User: The target is nucleoid-associated protein HNQ40_000283, from Phycisphaeraceae.

Target sequence: MFDQMKNLKQLAGLMGNAGEIKAKFEAMQAELENKTAEADAGAGAVRVTVNGHLRVVGVHIDPAMTTALVGSGTEADKGMVEELIASATNAAMAKAQLMIKDEMASVTGGLNLPGMDQLMGG

Starting minibinder: SEEEEEEEAIEEAERLRERLKEAFSDGDVDVEEVEEIFAEMILLAIRNPGVFDAFIKFLDEFEEGYEELQ

Here is the predicted structure of the unmutated complex.
Amino acid sequence: MFDQMKNLKQLAGLMGNAGEIKAKFEAMQAELENKTAEADAGAGAVRVTVNGHLRVVGVHIDPAMTTALVGSGTEADKGMVEELIASATNAAMAKAQLMIKDEMASVTGGLNLPGMDQLMGG
Amino acid sequence: SEEEEEEEAIEEAERLRERLKEAFSDGDVDVEEVEEIFAEMILLAIRNPGVFDAFIKFLDEFEEGYEELQ
């Protein structure tokens, strides 16, 4: 077998792996748009939903909280709701970041690359 | 910081893309070097989500280089 032919066969093998890796990563990115993480603050008074691209896709405020603010709410009451929104948002973002890392680990754990398992440490 | 780590990863990804282009431009492709560059790029993309765009471009550039050898 000529050296040129052996080199082309080795590259063809790597090319097949590259195509599979690319397809898996592209599918992961599409899937992450539809995956969500949620967190709440104030015993459910505020709930925030974030997707796998770290976009806030929903904020829910308990109607009782909204009604209290409109009726007799003070500046301190407004400030507490704002703090709950920030808290729930930060918690939802942290969960989404973990979800993204878990998805990436799942995608790469299905790849059969030489030495990959040892380099990831488990 | 995470911002500094992401910038360093993006710069490393660009260096790997340049190394790949050089490996294919030599006229006598060193397959072992190409395999090493490929493995390094995959590990970088696994560890750094911000590298994903560079990783996709890297794969496109690898495909182009391979097609030119045929």

Reply: Every structure and binding effect here comes from computation rather than measurement.

User: With the starting binder as the reference, what does F62L+Y66F do in the first round?

Reply: The pair is predicted to be harmless, and the reference stays. In helix 3, binder Phe62 rests on target Leu14, Met15 and Ala18, and binder Tyr66 on target Leu11, Ala12 and Met15. Both replacements remain hydrophobic, but the variant cannot be placed reliably, so their contacts are uncertain.

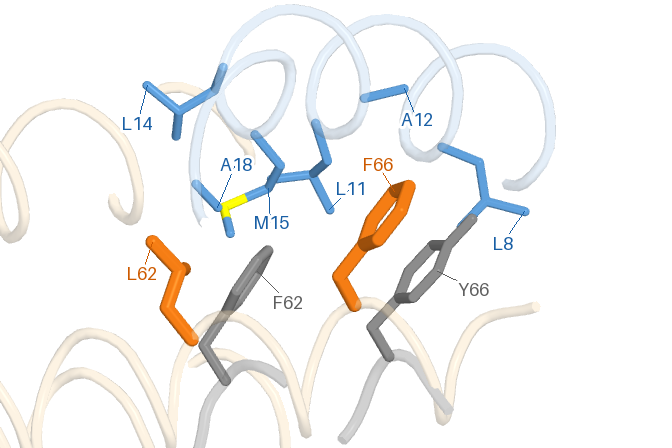
F62L+Y66F near target Leu11, Leu14 and Met15, with old side chains gray, new ones orange and target residues blue. Here and below, any dashes link polar atoms that lie close in one sampled model; the discussion ignores those that don't recur across predictions.

User: What about V29P+A45E?

Reply: The predicted effect is neutral, so neither is kept. Binder Val29 lies against target Leu11, which proline only grazes, while binder Glu45 reaches target Phe25 more fully than alanine does. The loss and gain may cancel.

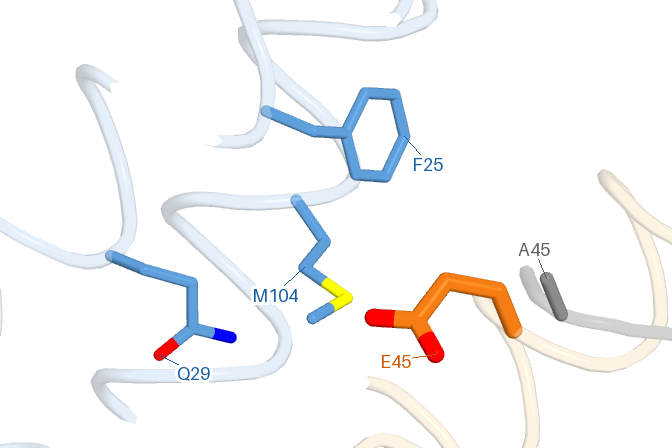
A45E beside target Phe25, Gln29 and Met104.

User: And D30S?

Reply: This mutation is predicted to be harmless and is not adopted. Neither aspartate nor serine at this binder loop position makes lasting contact with the target, which probably explains it.

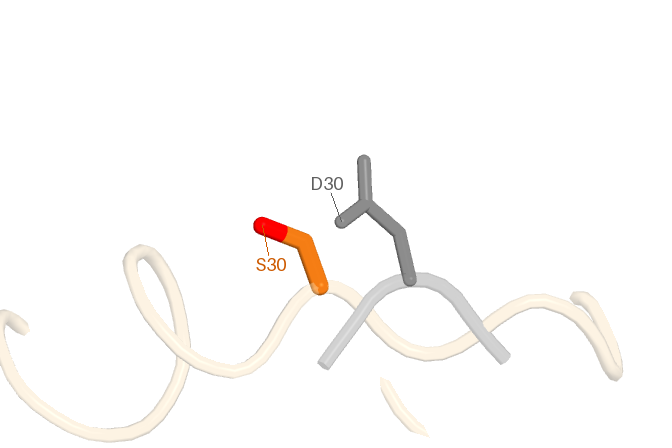
D30S, with no target residue near enough to draw.

User: How does V31A+V34Y fare?

Reply: It comes out neutral in the prediction, leaving the reference unchanged. Binder Val31 touches target Asn7, Gln10 and Leu11, and binder Val34 shares that leucine. The variant's placement is uncertain, so contacts cannot explain the result.

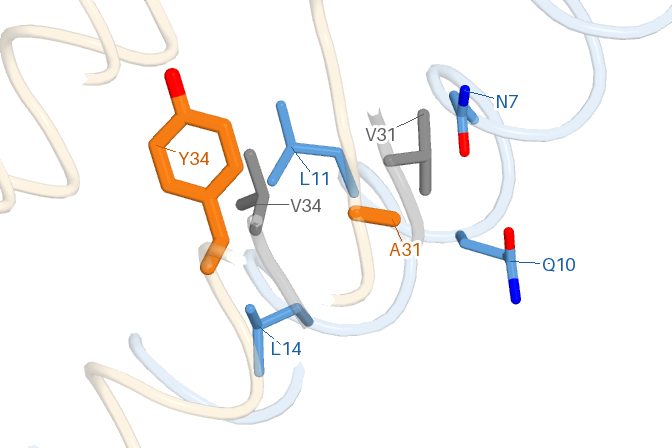
V31A+V34Y near target Asn7, Gln10, Leu11 and Leu14.

User: What happens with L43A+E63I?

Reply: Together they are predicted to be helpful, and this becomes the reference. Binder Leu43 sits against target Met116 and Leu119, whereas alanine only brushes target Leu119 and Met120. Binder Ile63 keeps the glutamate's contact with target Met15. A nonpolar neighbor may suit that methionine better, but neither mutation is tested alone.

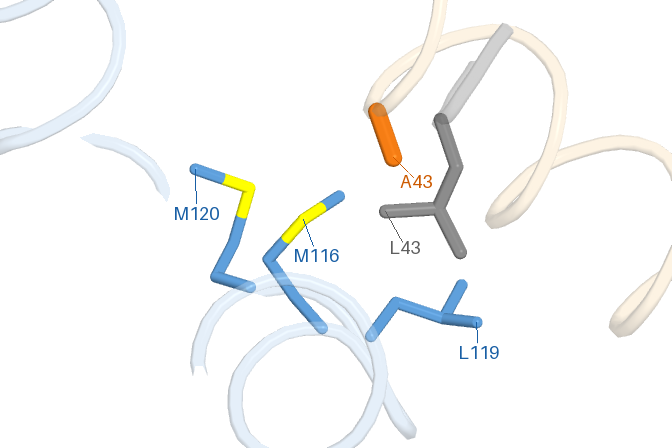
L43A beside target Met116, Leu119 and Met120.

User: What does I56G do?

Reply: It is predicted to be very helpful and is carried forward. Binder Ile56, in helix 3, leans on target Lys22, while glycine hardly reaches target Phe25. Elsewhere, binder Glu35 and Phe38 gain target Leu113, and Phe38 also gains target Leu111. Binder Ile42, Ile46 and Phe52 lose target Leu113, Thr108 and Gln29, respectively. Glycine usually destabilizes a helix, so the benefit may come from removing bulk and letting the partners settle differently.

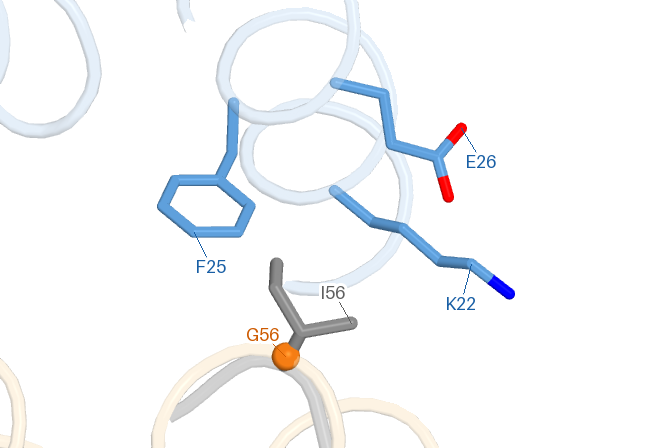
I56G near target Lys22, Phe25 and Glu26.

User: How about D28E+V31A+F52L?

Reply: The prediction is helpful, and all three join the reference. Binder Ala31 keeps valine's contacts and adds a backbone hydrogen bond to target Asn7, perhaps because a smaller residue allows a closer approach. Binder Leu52 retains target Phe25, Ile100 and Met104 but gives up Met28, and binder Glu28 just skims target Phe2. Binder Glu35 also gains a hydrogen bond to target Gln10. No single mutation can take the credit.

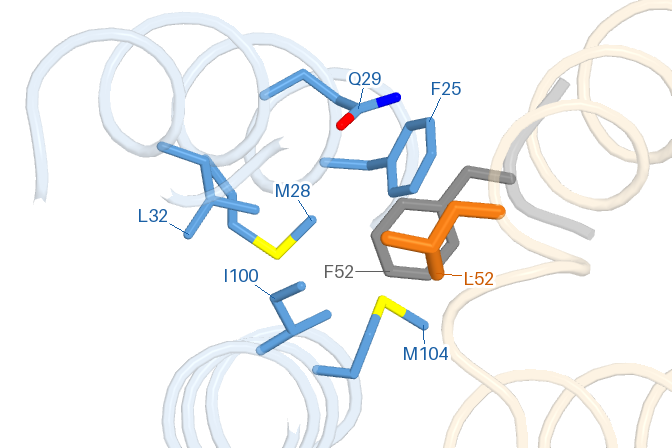
F52L among target Phe25, Met28, Ile100 and Met104.

User: And A31V+I63E?

Reply: Restoring these starting residues is predicted to be harmful, so the reference stands. Binder Val31 lacks the backbone hydrogen bond to target Asn7, and binder Glu35 loses its bond to target Gln10. Binder Glu63 forms a salt bridge with target Lys22, apparently too little to compensate.

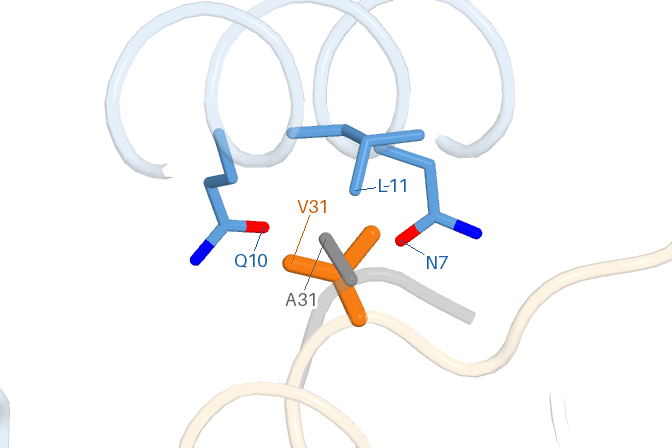
A31V beside target Asn7, Gln10 and Leu11.

User: What comes of A39G?

Reply: It is predicted to be harmless, and alanine stays. Without its methyl group, binder position 39 has only a glancing contact with target Leu113, suggesting that this packing contributes little.

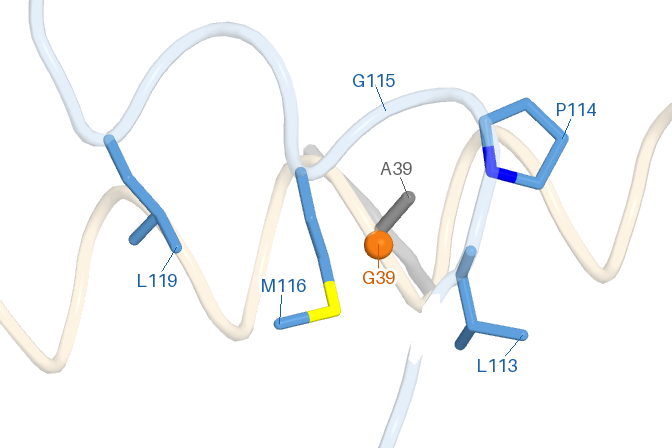
A39G near target Leu113, Gly115 and Met116.

User: How does the round with I42F+A43M+F55M go?

Reply: The set is predicted to be very harmful and is dropped. In the reference, binder Ile42 meets target Thr108 and Met116, binder Ala43 meets target Leu119, and binder Phe55 spans target Ile21, Phe25 and Met104. The variant has no dependable modelled position. Crowding along helix 2 or losing the ring at position 55 could be responsible.

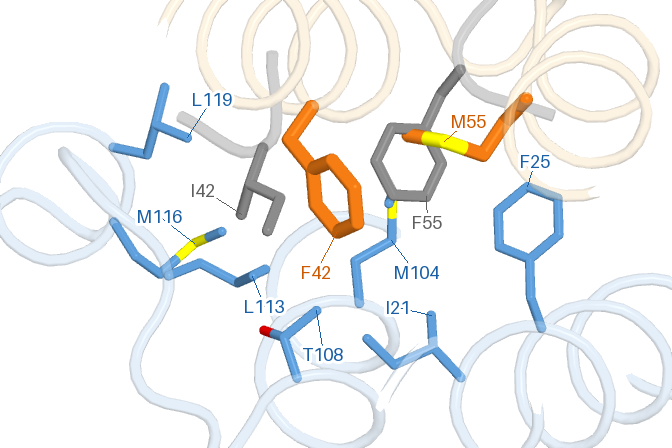
I42F+F55M among target Ile21, Phe25, Thr108 and Met116.

User: What about L59S?

Reply: A strongly harmful effect is predicted, so leucine remains. Binder Leu59 nestles against target Ile21 and Lys22, and with serine the complex is no longer modelled with confidence. A short polar side chain probably cannot cover the isoleucine and the lysine's hydrocarbon stem.

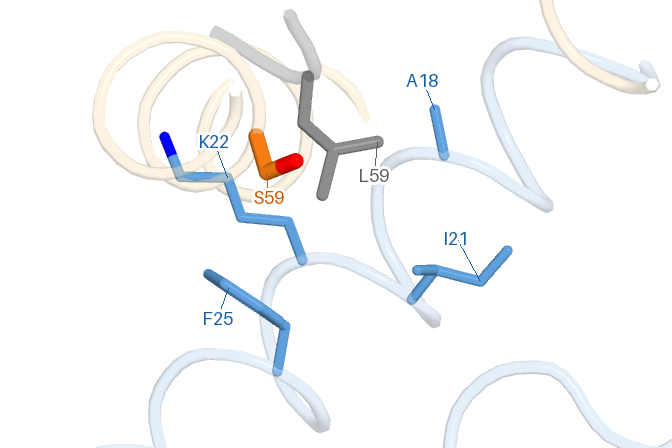
L59S laid onto the earlier design's pose, near target Ala18, Ile21, Lys22 and Phe25.

User: And E35F+I63W?

Reply: This pair is predicted to be very harmful and is discarded. Binder Glu35 hydrogen-bonds to target Gln10 and touches Leu14 and Leu113, while binder Ile63 contacts target Met15 and Lys22. Phenylalanine's side chain cannot make that bond, and either ring might crowd the interface, but there is no trustworthy pose to check.

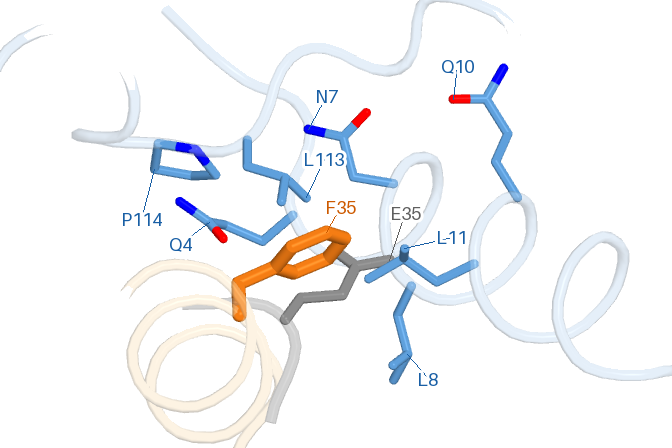
E35F near target Asn7, Gln10, Leu11 and Leu113.

User: What does Y66D change?

Reply: It is predicted to be harmful, so tyrosine is retained. Binder Tyr66 covers target Leu11, Ala12 and Met15, whereas aspartate reaches only the methionine. A short, charged group seems poorly suited to this nonpolar patch.

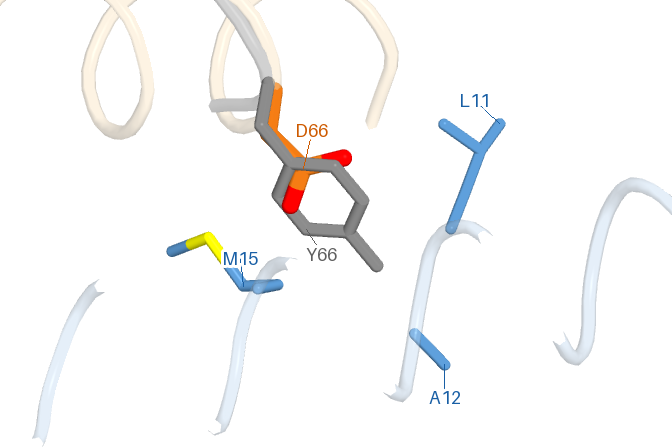
Y66D beside target Leu11, Ala12 and Met15.

User: How does F38I+L52I compare?

Reply: The prediction is harmful, and the reference holds. Binder Phe38 links target Leu14, Ala18 and Leu113, but isoleucine keeps only Leu14. Binder Ile52 keeps target Phe25 and Met104 but loses Ile100. Both replacements are hydrophobic, so reach and shape probably matter at one or both sites.

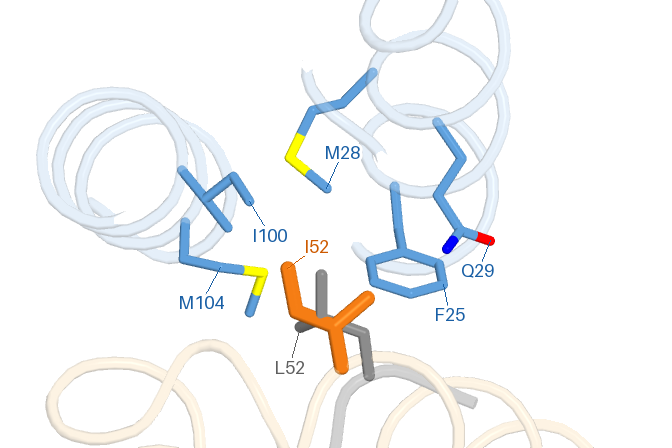
L52I near target Phe25, Ile100 and Met104.

User: What follows from I46V+P49V?

Reply: These mutations are predicted to be helpful, giving a new reference. Binder Val46 keeps target Met104 and Met120 and trades Ala105 for Thr108. Binder Val49 touches target Gln97, Ile100 and Lys101, as proline does. Between them, binder Arg47 gains a backbone hydrogen bond to target Lys101, although binder Leu52 loses target Ile100. The pair may let the junction of helices 2 and 3 sit more favorably.

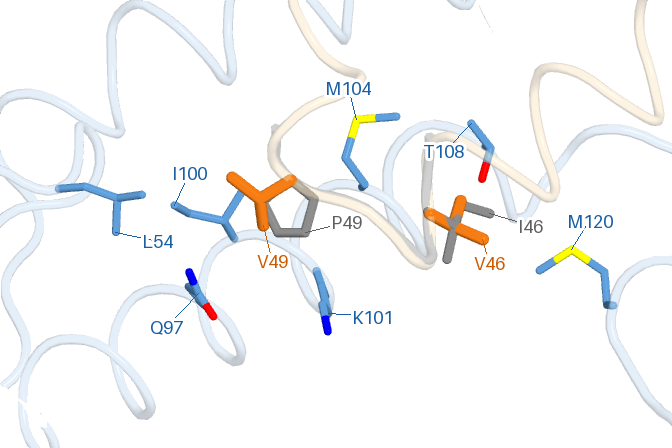
I46V+P49V among target Gln97, Lys101, Met104 and Thr108.

User: What about L52N+F55Y+G56S?

Reply: The combination is predicted to be very harmful and is left behind. Binder Asn52 keeps target Phe25 but loses Met104, while binder Tyr55 and Ser56 have the same partners as their predecessors. Binder Arg47 loses its hydrogen bonds to target Lys101 and Met120. All three mutations put polar groups near target Phe25, where burying them may be costly.

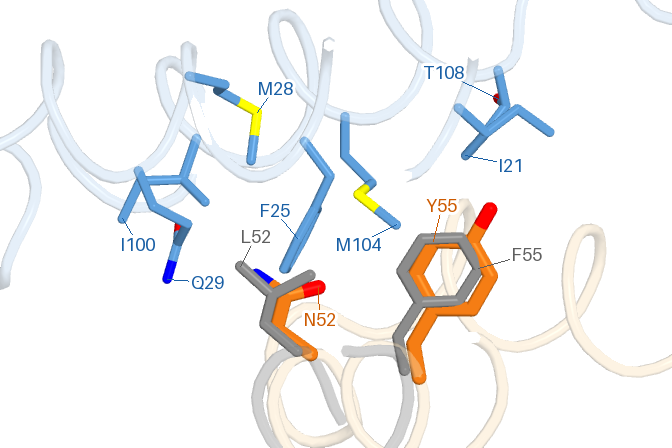
L52N+F55Y near target Ile21, Phe25 and Met104.

User: And A39V+I63V?

Reply: No real change is predicted, so neither is adopted. Binder Val39 adds target Leu119 to alanine's partners, Leu113 and Met116. Binder Val63 keeps target Met15 but loses Ala18 and Lys22. These shifts may offset each other.

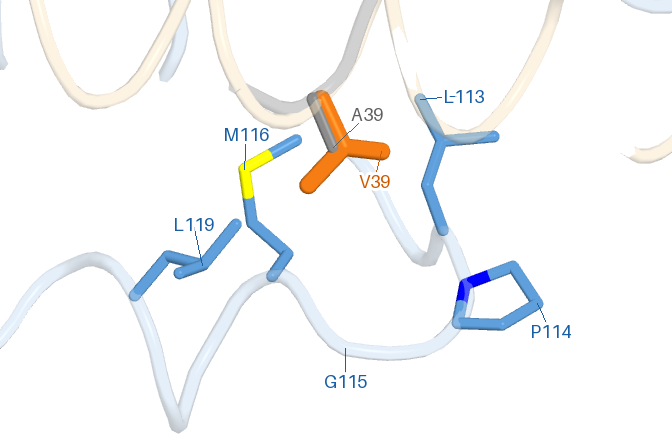
A39V beside target Leu113, Met116 and Leu119.

User: What does E32D+R47A do?

Reply: It is predicted to be harmless, and the reference is unchanged. Binder Asp32 hydrogen-bonds to target Gln10, which glutamate scarcely touches. Binder Ala47 loses arginine's bonds to the backbone of target Leu119 and Met120 but keeps its own backbone bond to target Lys101. Either the arginine side chain matters little or the new bond compensates.

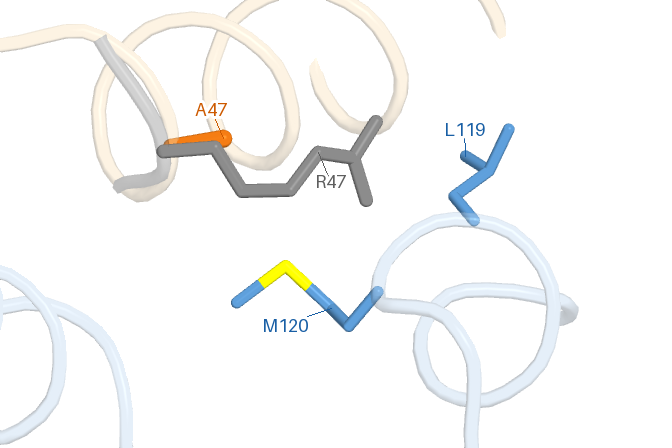
R47A near target Leu119 and Met120.

User: How does A39S fare?

Reply: The predicted effect is neutral, and alanine stays. Binder Ser39 makes only faint contact with target Leu113 and Met116, where alanine packs. As with glycine and valine, the position appears tolerant.

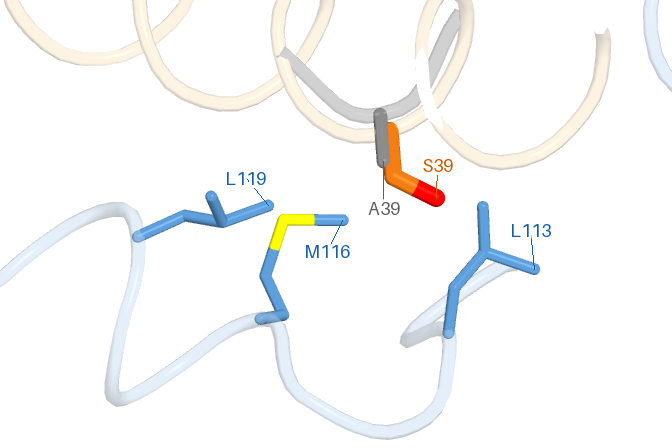
A39S beside target Leu113, Met116 and Leu119.

User: Which design is best overall?

Reply: The current reference, carrying D28E+V31A+L43A+I46V+P49V+F52L+I56G+E63I, is predicted to be far better than the start, with a confidently modelled interface.

Its sequence is: SEEEEEEEAIEEAERLRERLKEAFSDGEVDAEEVEEIFAEMIALAVRNVGVLDAFGKFLDEFIEGYEELQ

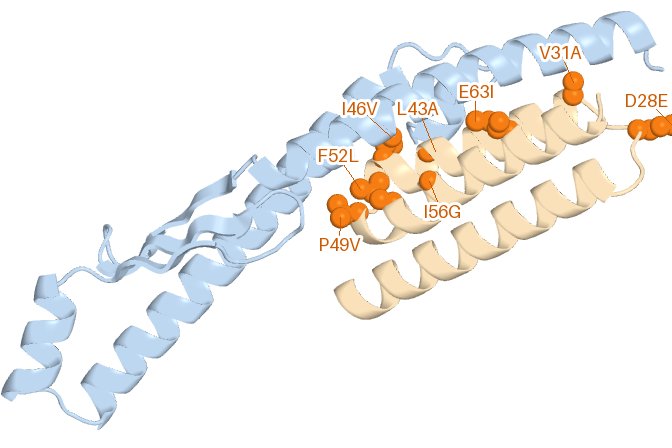
The final complex, with the target pale blue, the binder pale orange and side chains that differ from the start as orange spheres.

User: What does this target want from a binder?

Reply: The predictions favor a largely hydrophobic face across helices 2 and 3. Single mutations give the clearest support, favoring glycine over isoleucine at binder position 56, binder Leu59 against target Ile21 and Lys22, and a large ring like binder Tyr66 over target Leu11, Ala12 and Met15.

Grouped mutations suggest keeping binder Phe38 between target Leu14 and Leu113, nonpolar binder Leu52 and Phe55 against target Phe25 and Met104, and an aliphatic residue at binder position 63 beside target Met15. Compact binder residues Ala31, Ala43, Val46 and Val49 accompany predicted gains, as do backbone hydrogen bonds to target Asn7 and Lys101. Binder positions 30 and 39 accept the changes tried.

The predictions disfavor short polar replacements at binder positions 59 and 66. Less certainly, because the mutations come in groups, they also disfavor added polarity across 52, 55 and 56, isoleucine at both 38 and 52, and bulkier side chains at 35, 42, 43 and 63.